# Fitting an antibody to a DNA repair methyltransferase

This site on methylated-DNA--protein-cysteine methyltransferase mixes greasy helical side chains with charged groups and polar loops. An antibody Fv must cover the hydrocarbon while compensating any polar group it takes away from water.

Target: MDRNVDVIYFSSLKSNGECMILAATEKGLCWAGGFNETEEDMKTWLLKQNPDQSFERNEEKLQFYKRAFENYFSGEKKMLDVPLDLKGTAFQLAVWEALQHIPYGETRTYSEIAEAIGNPKSIRAVGTAIGRNPVLIAVPCHRVIQKNGTLGGFRAGLTLKKSLLQLEGA

Starting Fv: VH: EVQLQQSGPELVKPGASVKISCKASGYTFTRHGMNWVKQSPEKSLEWIGEMFPILNVTTYNQNFKAKATLTVDQSSSTAYMQLKSLTSEDSAVYYCARKFNSELAGGLIVFDVWGTGTTVTVSS VL: DIQMTQSPASLSASVGATVTITCRTSENIKKNLAWYQQRQGKSPQLLVYAASNLLDGVPSRFSGSGSGTQYSLKINSLQSEDVARYYCQHAGLFTATFGGGTQLEIK

Folding the sequences together gives this model.
């Protein structure tokens, strides 16, 4: 093979009349979009990270992930425990790892995440890294809120962020 | 034009149930939480709960968990509130109210559009 | 639960006057406060959110202020259409609590 190309498999999950895109490599889930994000949004995002990226719609390869998300949305499972394939800077990976430690139904502030990664002065950079989270819900950026009790940002919109927190009983 | 049109007045007996409707138009129904507020004859306001159609999830005021059930029909963009085991203390005007989506409000429960109101009268 | 104490309960003033309605809270609510106007026989309408942000379309003679446990709604140059009942509301992420209301009348 003249070049090494990772194939990203993807499929659509329908939930409550809404649609979300899930994408995975052989190593794990690498994209989960909000209900306002399309297949083209996913491809545009991932092509910025790797311009040579190839994609294949594949229902069978995504079935495990779709079932995990369905069980989460139904409230039957409190844990969305799926393999992840995250790519980013060392700082981004540290932030996304800290997010994964936030328990279901709990929240943290942006400053608490900055402290957790050992860089308490980096609150704005933490917020930027949280906004660049490629795998919504499974990397639970929706569990981070502002000190004053407001939601802050969320790539998929604040209505979904708040409804995810309500689902979790936060 | 955003509008929340509520069902008409209800005269009911103690112990009965009532279901009132709130039909939304002029916006994407799943993009806002739908709230319900009670206004007593003494004009006090009480928040009852918030329903998010996007995930079909609800948060209730603790005082109304046993009294009210909030539901939606997404296909008709209609929210419903059922009140059960009615007593004279349930006589009130009930409003649906859309949660305001603003960056500065940041997900906080603020209501930018209110329904037309539904008067429920419980007579002994 | 946060307790909201709104004062005065009723208020009478002349057209052109400046009036102030106050809302005290049992704890620091971090400017998470809204104000509503309800005219006789009508539904409430949002005036102010986040303590001081005027909703688009609300006349500039209305203003909100405050922090911590004390908040105010001010109406400059009172007009006859401002006859209404006014409510403050603590806006929580998962709760909402209203003040008792203030009835405003014209002398």
């Amino acid at each position: 093979m003249d070049r090494n190309v990772d194939v990203i498999y993807f499929s659509s999950l329908k939930s409550n009349g809404e649609c979300m895109i899930l994408a995975a490599t052989e190593k794990g889930l690498c994209w989960a979009g909000g209900f306002n994000e399309t297949e083209e949004d996913m491809k545009t995002w991932l092509l910025k990270q790797n311009p040579d990226q190839s994609f294949e719609r594949n229902e069978e390869k995504l079935q495990f992930y779709k079932r995990a998300f369905e069980n989460y949305f139904s409230g039957e499972k409190k844990m969305l425990d799926v393999p992840l394939d995250l790519k980013g800077t060392a700082f981004q990976l540290a932030v996304w790892e800290a997010l994964q430690h936030i328990p279901y139904g709990e929240t943290r502030t942006y400053s608490e995440i900055a402290e957790a990664i050992g860089n308490p002065k980096s609150i704005r950079a933490v917020g930027t890294a949280i906004g660049r989270n490629p795998v919504l819900i499974a990397v639970p950026c929706h569990r981070v809120i502002q000190k004053n009790g407001t939601l802050g940002g969320f790539r998929a919109g604040l209505t979904l962020k708040k409804s995810l927190l309500q689902l979790e009983g936060a | 034009e955003v509008q929340l049109q509520q069902s008409g007045p209800e005269l009911v007996k103690p112990g009965a149930s009532v279901k009132i409707s709130c039909k939304a138009s002029g916006y994407t129904f799943t993009r806002h939480g739908m709230n319900w507020v009670k206004q007593s004859p003494e004009k006090s306001l009480e928040w009852i709960g918030e329903m998010f159609p996007i995930l079909n999830v609800t948060t209730y005021n603790q005082n109304f968990k046993a009294k009210a059930t909030l539901t939606v029909d997404q296909s008709s963009s209609t929210a419903y509130m059922q009140l059960k085991s009615l007593t004279s203390e349930d006589s009130a005007v009930y409003y649906c109210a859309r949660k305001f989506n603003s960056e500065l409000a940041g997900g906080l429960i603020v209501f930018d559009v209110w329904g037309t109101g539904t008067t429920v009268t419980v007579s002994s | 639960d946060i307790q909201m104490t709104q004062s005065p309960a009723s208020l009478s003033a002349s057209v052109g006057a400046t009036v102030t309605i106050t809302c005290r809270t049992s704890e620091n609510i971090k400017k998470n406060l809204a104000w509503y106007q309800q005219r006789q026989g009508k539904s409430p309408q949002l005036l102010v959110y986040a303590a001081s942000n005027l909703l688009d379309g609300v006349p500039s003679r209305f203003s909100g202020s405050g922090s911590g446990t004390q908040y105010s709604l001010k109406i400059n140059s009172l007009q006859s259409e401002d006859v209404a009942r006014y409510y403050c509301q603590h806006a929580g992420l998962f709760t909402a609590t209203f003040g008792g209301g203030t009835q405003l009348e014209i002398k």

All structures and binding effects here are a computational model's plausible guesses, not measurements. Binder residues carry H: (heavy) or L: (light), target residues have no prefix, and numbering is sequential along each chain. Each design mutates the best so far, the incumbent, and its mutations carry forward only if it takes that place.

## The helix face and its lysine

Problem. H:Leu55 nestles among Phe35, Phe73, Leu160, Ser163 and Leu164, while H:Ile109 grazes Lys162. Would I regret ordering H:L55Y + H:I109M?

Solution. Probably; predicted binding gets far worse. No reliable pose emerges, but tyrosine may be too large and polar for that hydrophobic patch.

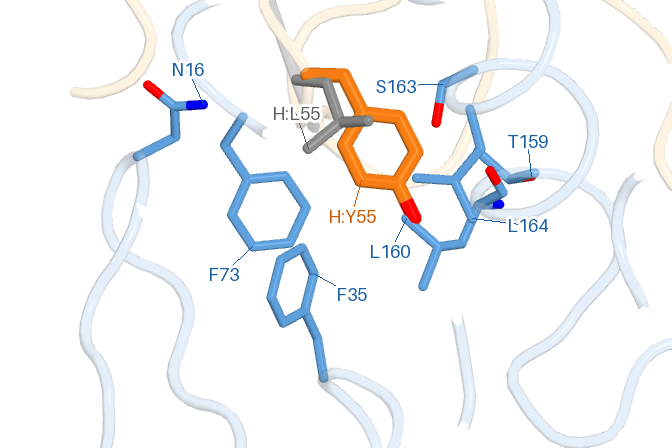
H:L55Y overlaid on the earlier pose near Phe35 and Phe73, with the old side chain gray, the new orange and target residues blue. Each close-up shows one of several predicted models, with close polar atoms joined by dashes; a bond that most other predictions lack is treated as absent in the text.

Problem. H:Glu50 forms a salt bridge with Lys162, the H:Gly107 backbone hydrogen-bonds to that lysine, and H:Ala105 brushes Thr150. Does H:E50F + H:A105V + H:G107F outperform the incumbent?

Solution. No, it is predicted to underperform badly. Its placement is uncertain; plausibly, the rings crowd Lys162 while depriving it of a countercharge.

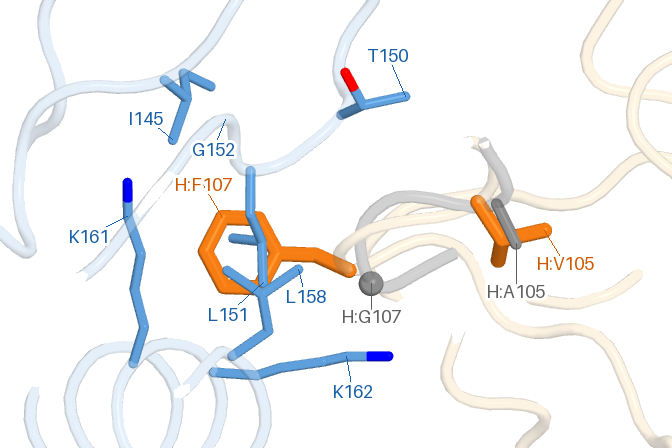
H:G107F + H:A105V overlaid on the earlier pose near Thr150 and Lys162.

Problem. H:Glu50 pairs with Lys162, and L:Asn32 hydrogen-bonds to the Asn148 backbone. Is H:E50W + L:N32S an upgrade?

Solution. No, a steep predicted downgrade, with no dependable docking. Losing the salt bridge is again a suspect.

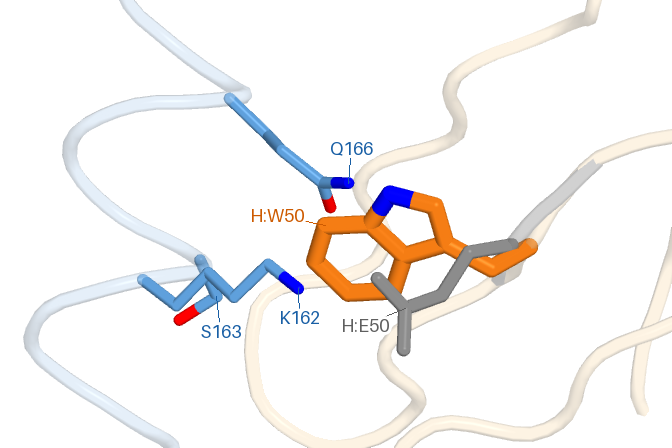
H:E50W overlaid on the earlier pose near Lys162 and Gln166.

Problem. H:Gly106 bonds backbone to backbone with Leu151. L:Leu93 lies against Leu151 and Lys162, its backbone bonding to the latter. Does H:G106L + L:L93V retain less affinity?

Solution. Yes, far less is predicted, and the complex is unsettled. Added loop bulk or valine's shorter reach could be responsible.

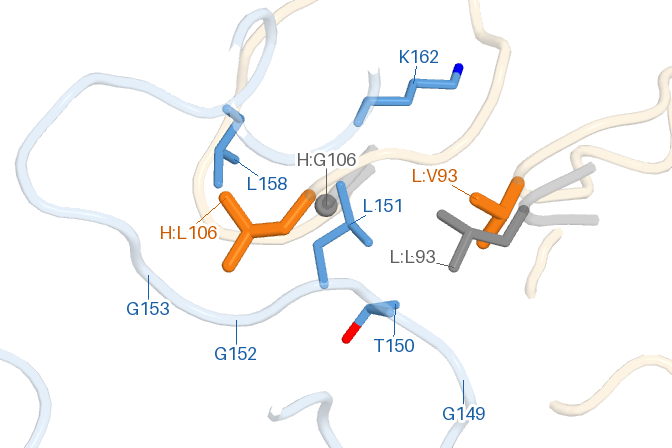
L:L93V + H:G106L near Leu151 and Lys162.

## The heavy-chain rim and core

Problem. H:Arg31 forms a salt bridge with Glu18 and a backbone hydrogen bond to Thr159; H:Leu104 has no stable contact. Would I regret ordering H:R31S + H:L104K?

Solution. No, predicted binding improves, and this becomes the incumbent. H:Ser31 keeps only the backbone bond, H:Lys104 stays free, and the H:Pro53 backbone gains a bond to Asn16. The salt bridge seems dispensable, perhaps because water competes for its charges.

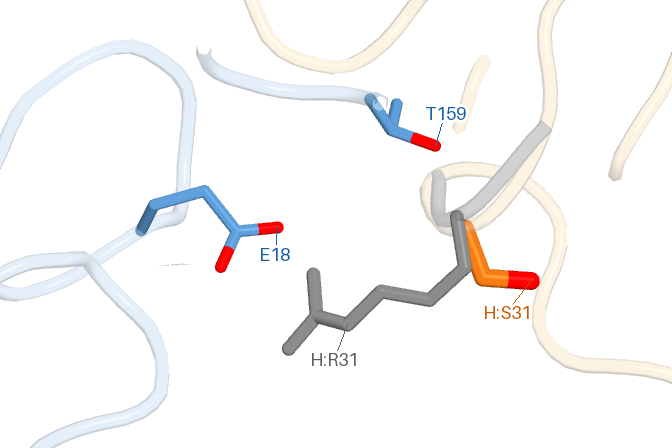
H:R31S beside Glu18 and Thr159.

Problem. H:Phe52 covers Thr159, Lys162, Ser163 and Gln166, while H:Ser102 has no lasting partner. Does H:F52L + H:S102G outperform the incumbent?

Solution. Yes, it outperforms in the model and takes over. H:Leu52 meets Lys162 and Ser163, and H:Ile54 settles against Leu160, although hydrogen bonds from H:Asn101 to Thr159 and L:Lys30 to Lys147 lapse. Leucine may seat better, or H:Gly102, still without contacts, may relax its loop.

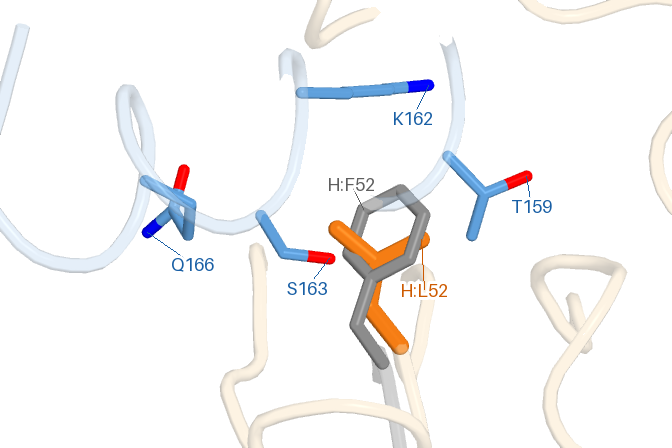
H:F52L against Lys162 and Ser163.

## The light-chain edge and the helix

Problem. The H:Thr58 backbone bonds to Gln166, L:Lys30 rests on Asn148, and L:Asn32 bonds to that residue's backbone. Is H:T58E + L:K30N + L:N32R an upgrade?

Solution. No, a large computed downgrade. Both bonds survive, but L:Asn30 disengages, L:Leu93 stops packing against Lys162, and L:Phe94 leaves Leu165 and Gln166. The long arginine may push the light chain away.

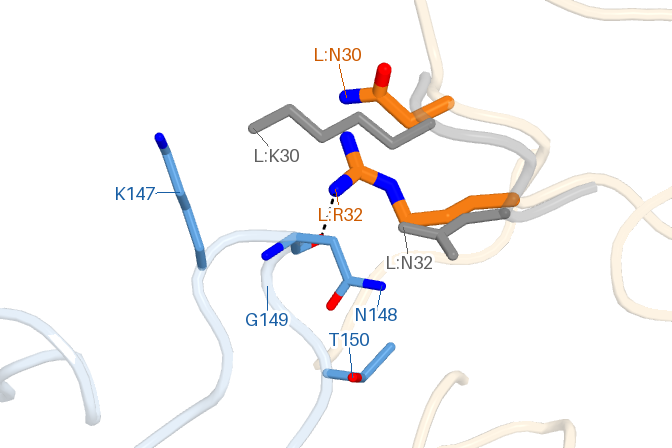
L:N32R + L:K30N beside Lys147 and Asn148.

Problem. The H:Ser31 backbone bonds to Thr159, and H:Leu52 touches Lys162 and Ser163. Does the reversion H:S31R + H:L52F retain less affinity?

Solution. Yes, it is expected to retain less. Arginine keeps the bond, phenylalanine adds Thr159, and H:Gln74 bonds to Asn16, but H:Pro53 and H:Ile54 lose their backbone bonds to Asn16. The larger pair seemingly shifts that binder loop.

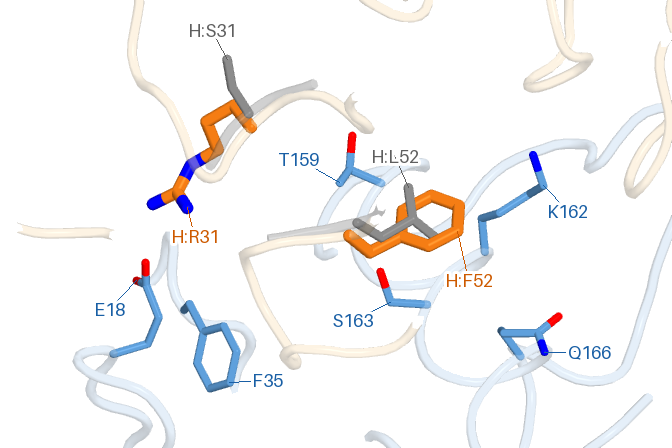
H:L52F + H:S31R near Glu18, Thr159 and Lys162.

Problem. H:Leu52 sits against Lys162 and Ser163, while H:Asn56 skims Asn16. Would I regret ordering H:L52E + H:N56F?

Solution. Probably; modelled binding gets worse. H:Glu52 forms a salt bridge with Lys162 and H:Phe56 leans on Asn16, yet the backbone bonds to Asn16 vanish. With H:Glu50 already serving the lysine, another carboxylate may not repay its dehydration.

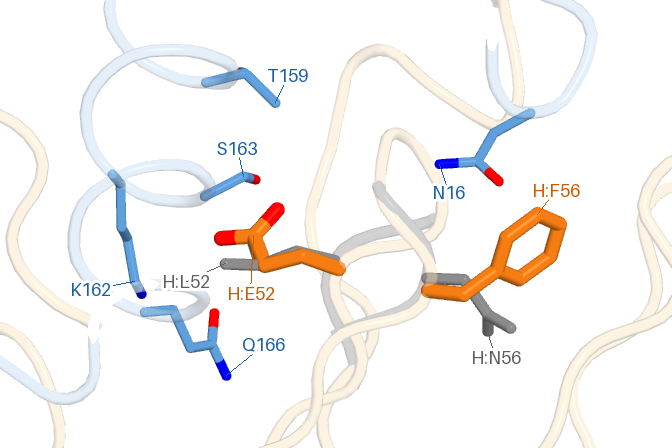
H:L52E + H:N56F near Lys162 and Asn16.

Problem. L:Phe94 spans Lys162, Leu165 and Gln166, and the H:Ser31 backbone holds Thr159. Does H:S31R + L:F94L outperform the incumbent?

Solution. No, it falls far behind in prediction. Arginine recovers the Glu18 salt bridge, but L:Leu94 reaches only Gln166, and H:Pro53 and H:Thr58 lose their backbone bonds. The previous arginine reversion costs less, suggesting that the missing ring matters.

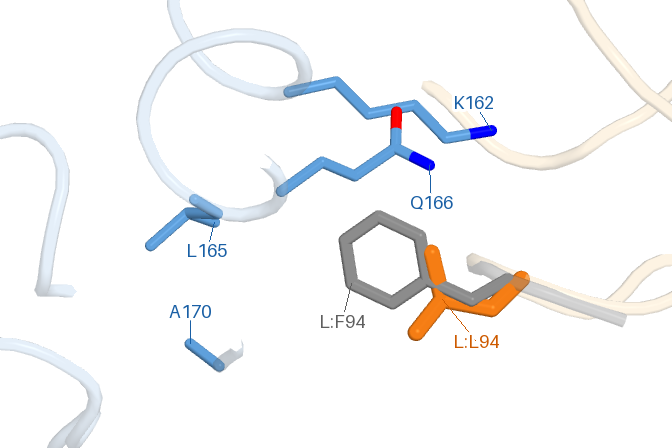
L:F94L beside Lys162, Leu165 and Gln166.

## CDR-H3 and the flanking target loops

Problem. H:Lys99 and H:Ile109 graze Lys162, while H:Leu108 rests on Thr150. Is H:K99I + H:L108T + H:I109T an upgrade?

Solution. Yes, a predicted upgrade, and the new incumbent. The new residues touch the target only lightly. H:Gly107 regains its bond to Lys162 and L:Lys30 its bond to Lys147, while L:Leu93 loses its packing against Lys162. Removing positive charge near that lysine may help, though no mutation is isolated.

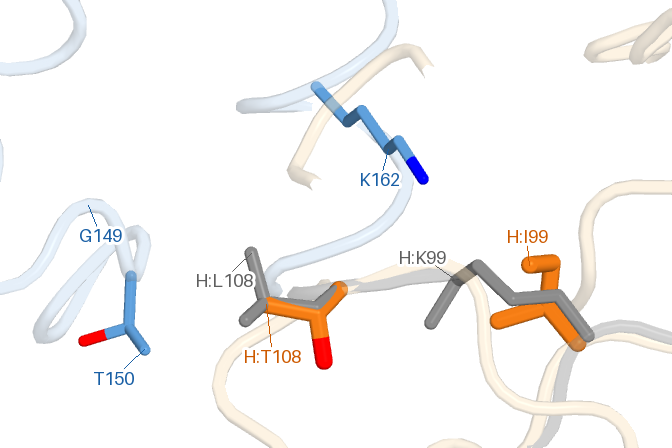
H:L108T + H:K99I near Thr150 and Lys162.

Problem. H:Thr30 hydrogen-bonds to Glu18, and L:Asn32 to the Asn148 backbone. Does H:T30N + L:N32S retain less affinity?

Solution. No, predicted affinity is about the same, so the incumbent stays. H:Asn30 bonds to and lies against Glu18, while L:Ser32 lets go. H:Asn101 regains Thr159, possibly offsetting bonds lost by H:Pro53 and L:Lys30. Tolerance of serine here points to H:E50W as the likelier culprit in their earlier pairing.

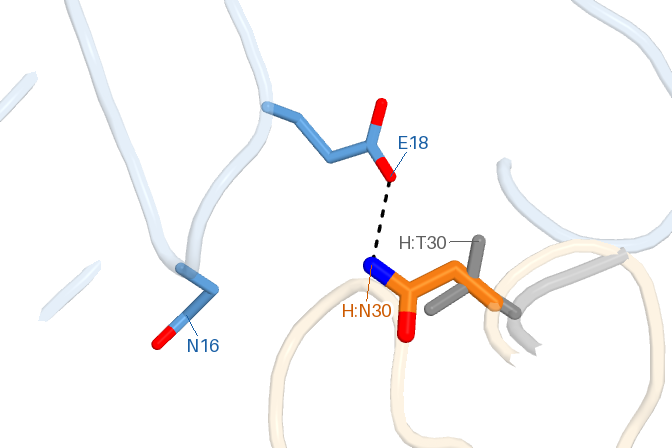
H:T30N beside Asn16 and Glu18.

Problem. The H:Pro53 backbone bonds to Asn16; L:Leu93 touches Leu151 and bonds through its backbone to Lys162. Would I regret ordering H:P53G + L:L93Y?

Solution. Probably; computed binding gets worse. Tyrosine keeps those contacts and adds Ile145, and Lys162 trades H:Gly107 for H:Thr109 as a partner, but H:Gly53 loses Asn16. Proline's rigidity may be what positions this backbone.

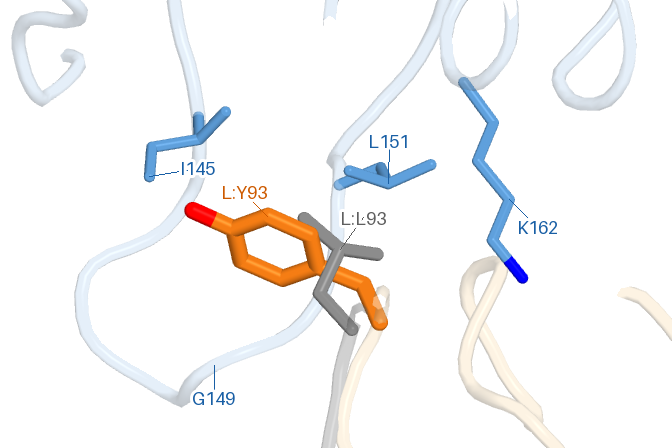
L:L93Y near Ile145, Leu151 and Lys162.

Problem. H:Thr30 bonds to Glu18, and H:Pro53 to Asn16. Does H:T30I + H:P53Y outperform the incumbent?

Solution. No, it is predicted to underperform. H:Ile30 touches Glu18 without bonding and H:Tyr53 merely brushes Asn16, although H:Ile54 gains Thr159. Packing apparently fails to replace the hydrogen bonds.

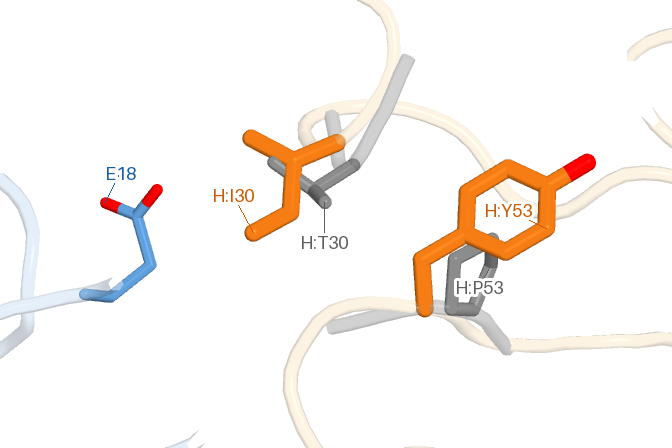
H:T30I + H:P53Y, shown with Glu18.

Problem. H:Ile99 skims Lys162, while L:Lys30 bonds to the Lys147 backbone and lies along Asn148. Is H:I99T + L:K30H an upgrade?

Solution. No, more of a predicted sidegrade, and the incumbent stands. H:Thr99 still skims Lys162, and L:His30 keeps only Asn148. The Lys147 bond looks optional, and either neutral residue seems acceptable at H:99.

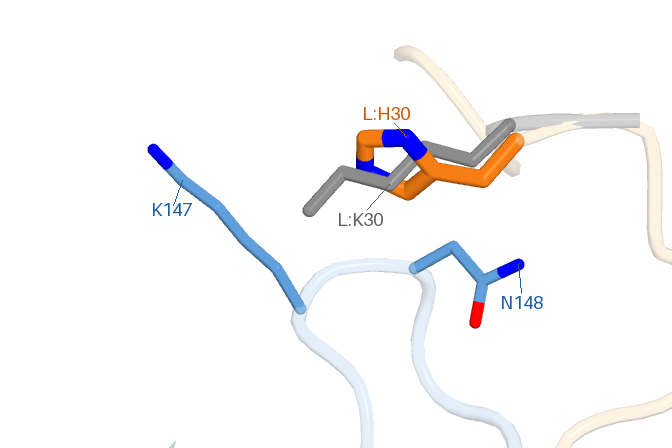
L:K30H beside Lys147 and Asn148.

## The charge pair and the hydrophobic patch

Problem. H:Thr30 bonds to Glu18, H:Glu50 pairs with Lys162, and L:Asn32 holds the Asn148 backbone. Does H:T30I + H:E50K + L:N32G retain less affinity?

Solution. Yes, far less by prediction, with no trustworthy pose. Setting lysine opposite lysine probably turns attraction into repulsion, and the other mutations may add to the damage.

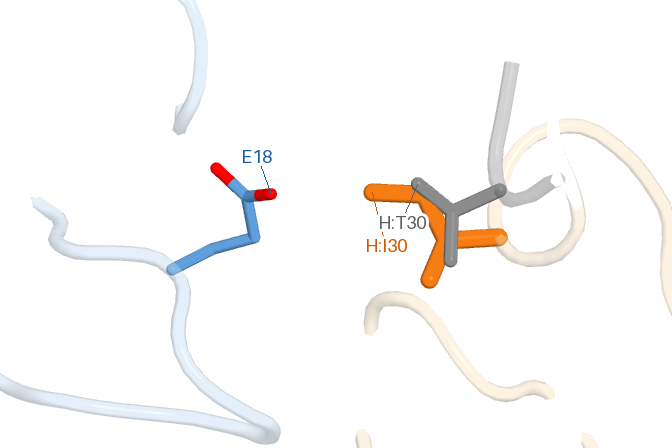
H:T30I beside Glu18.

Problem. H:Leu55 fills the patch around Phe35, Phe73, Leu160 and Leu164, and H:Gly106 bonds to the Leu151 backbone. Would I regret ordering H:L55P + H:G106E?

Solution. Probably; predicted binding gets worse. H:Glu106 keeps the bond and adds Gly152 and Leu158, but H:Pro55 reaches only Phe35 and Ser163. H:Ile54 loses Asn16 and Leu160, and H:Val57 loses Leu167, so an underfilled patch and a distorted loop are likely causes.

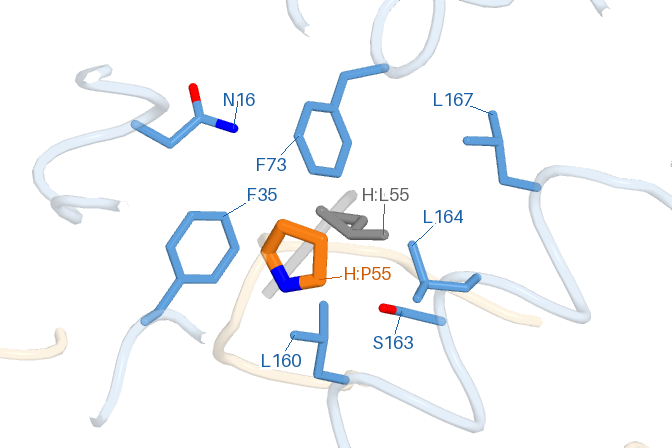
H:L55P near Phe35, Phe73, Leu160 and Leu164.

## What the target wants

The best design carries H:R31S + H:F52L + H:K99I + H:S102G + H:L104K + H:L108T + H:I109T. It has a confidently modelled interface and is predicted to bind far better than the start.

Final Fv: VH: EVQLQQSGPELVKPGASVKISCKASGYTFTSHGMNWVKQSPEKSLEWIGEMLPILNVTTYNQNFKAKATLTVDQSSSTAYMQLKSLTSEDSAVYYCARIFNGEKAGGTTVFDVWGTGTTVTVSS VL: DIQMTQSPASLSASVGATVTITCRTSENIKKNLAWYQQRQGKSPQLLVYAASNLLDGVPSRFSGSGSGTQYSLKINSLQSEDVARYYCQHAGLFTATFGGGTQLEIK

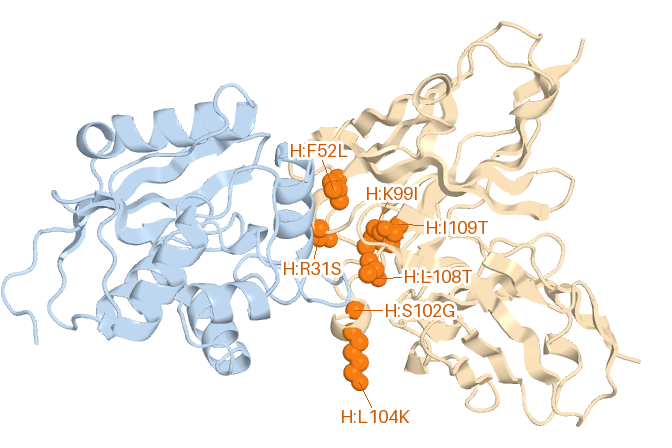
The final complex, with the target pale blue, the binder pale orange and mutated side chains as orange spheres.

The predictions favor surrounding Lys162 with a carboxylate at H:50 and backbone acceptors from H:Gly107 and L:Leu93. They favor aliphatic H:Ile54, H:Leu55 and H:Val57 across the hydrophobic patch, and aromatic L:Phe94 against Leu165 and Gln166. At the edges, they favor H:Pro53 presenting its loop's backbone to Asn16, a hydrogen-bond donor at H:30 for Glu18, and the H:Gly106 backbone paired with Leu151.

Smaller residues at H:31 and H:52 and a neutral H:99 accompany the predicted gains, though grouped mutations leave individual credit uncertain. The predictions argue against replacing H:Glu50, overfilling or underfilling the space around H:Leu55, shrinking L:Phe94, and buying extra salt bridges at the expense of backbone bonds to Asn16.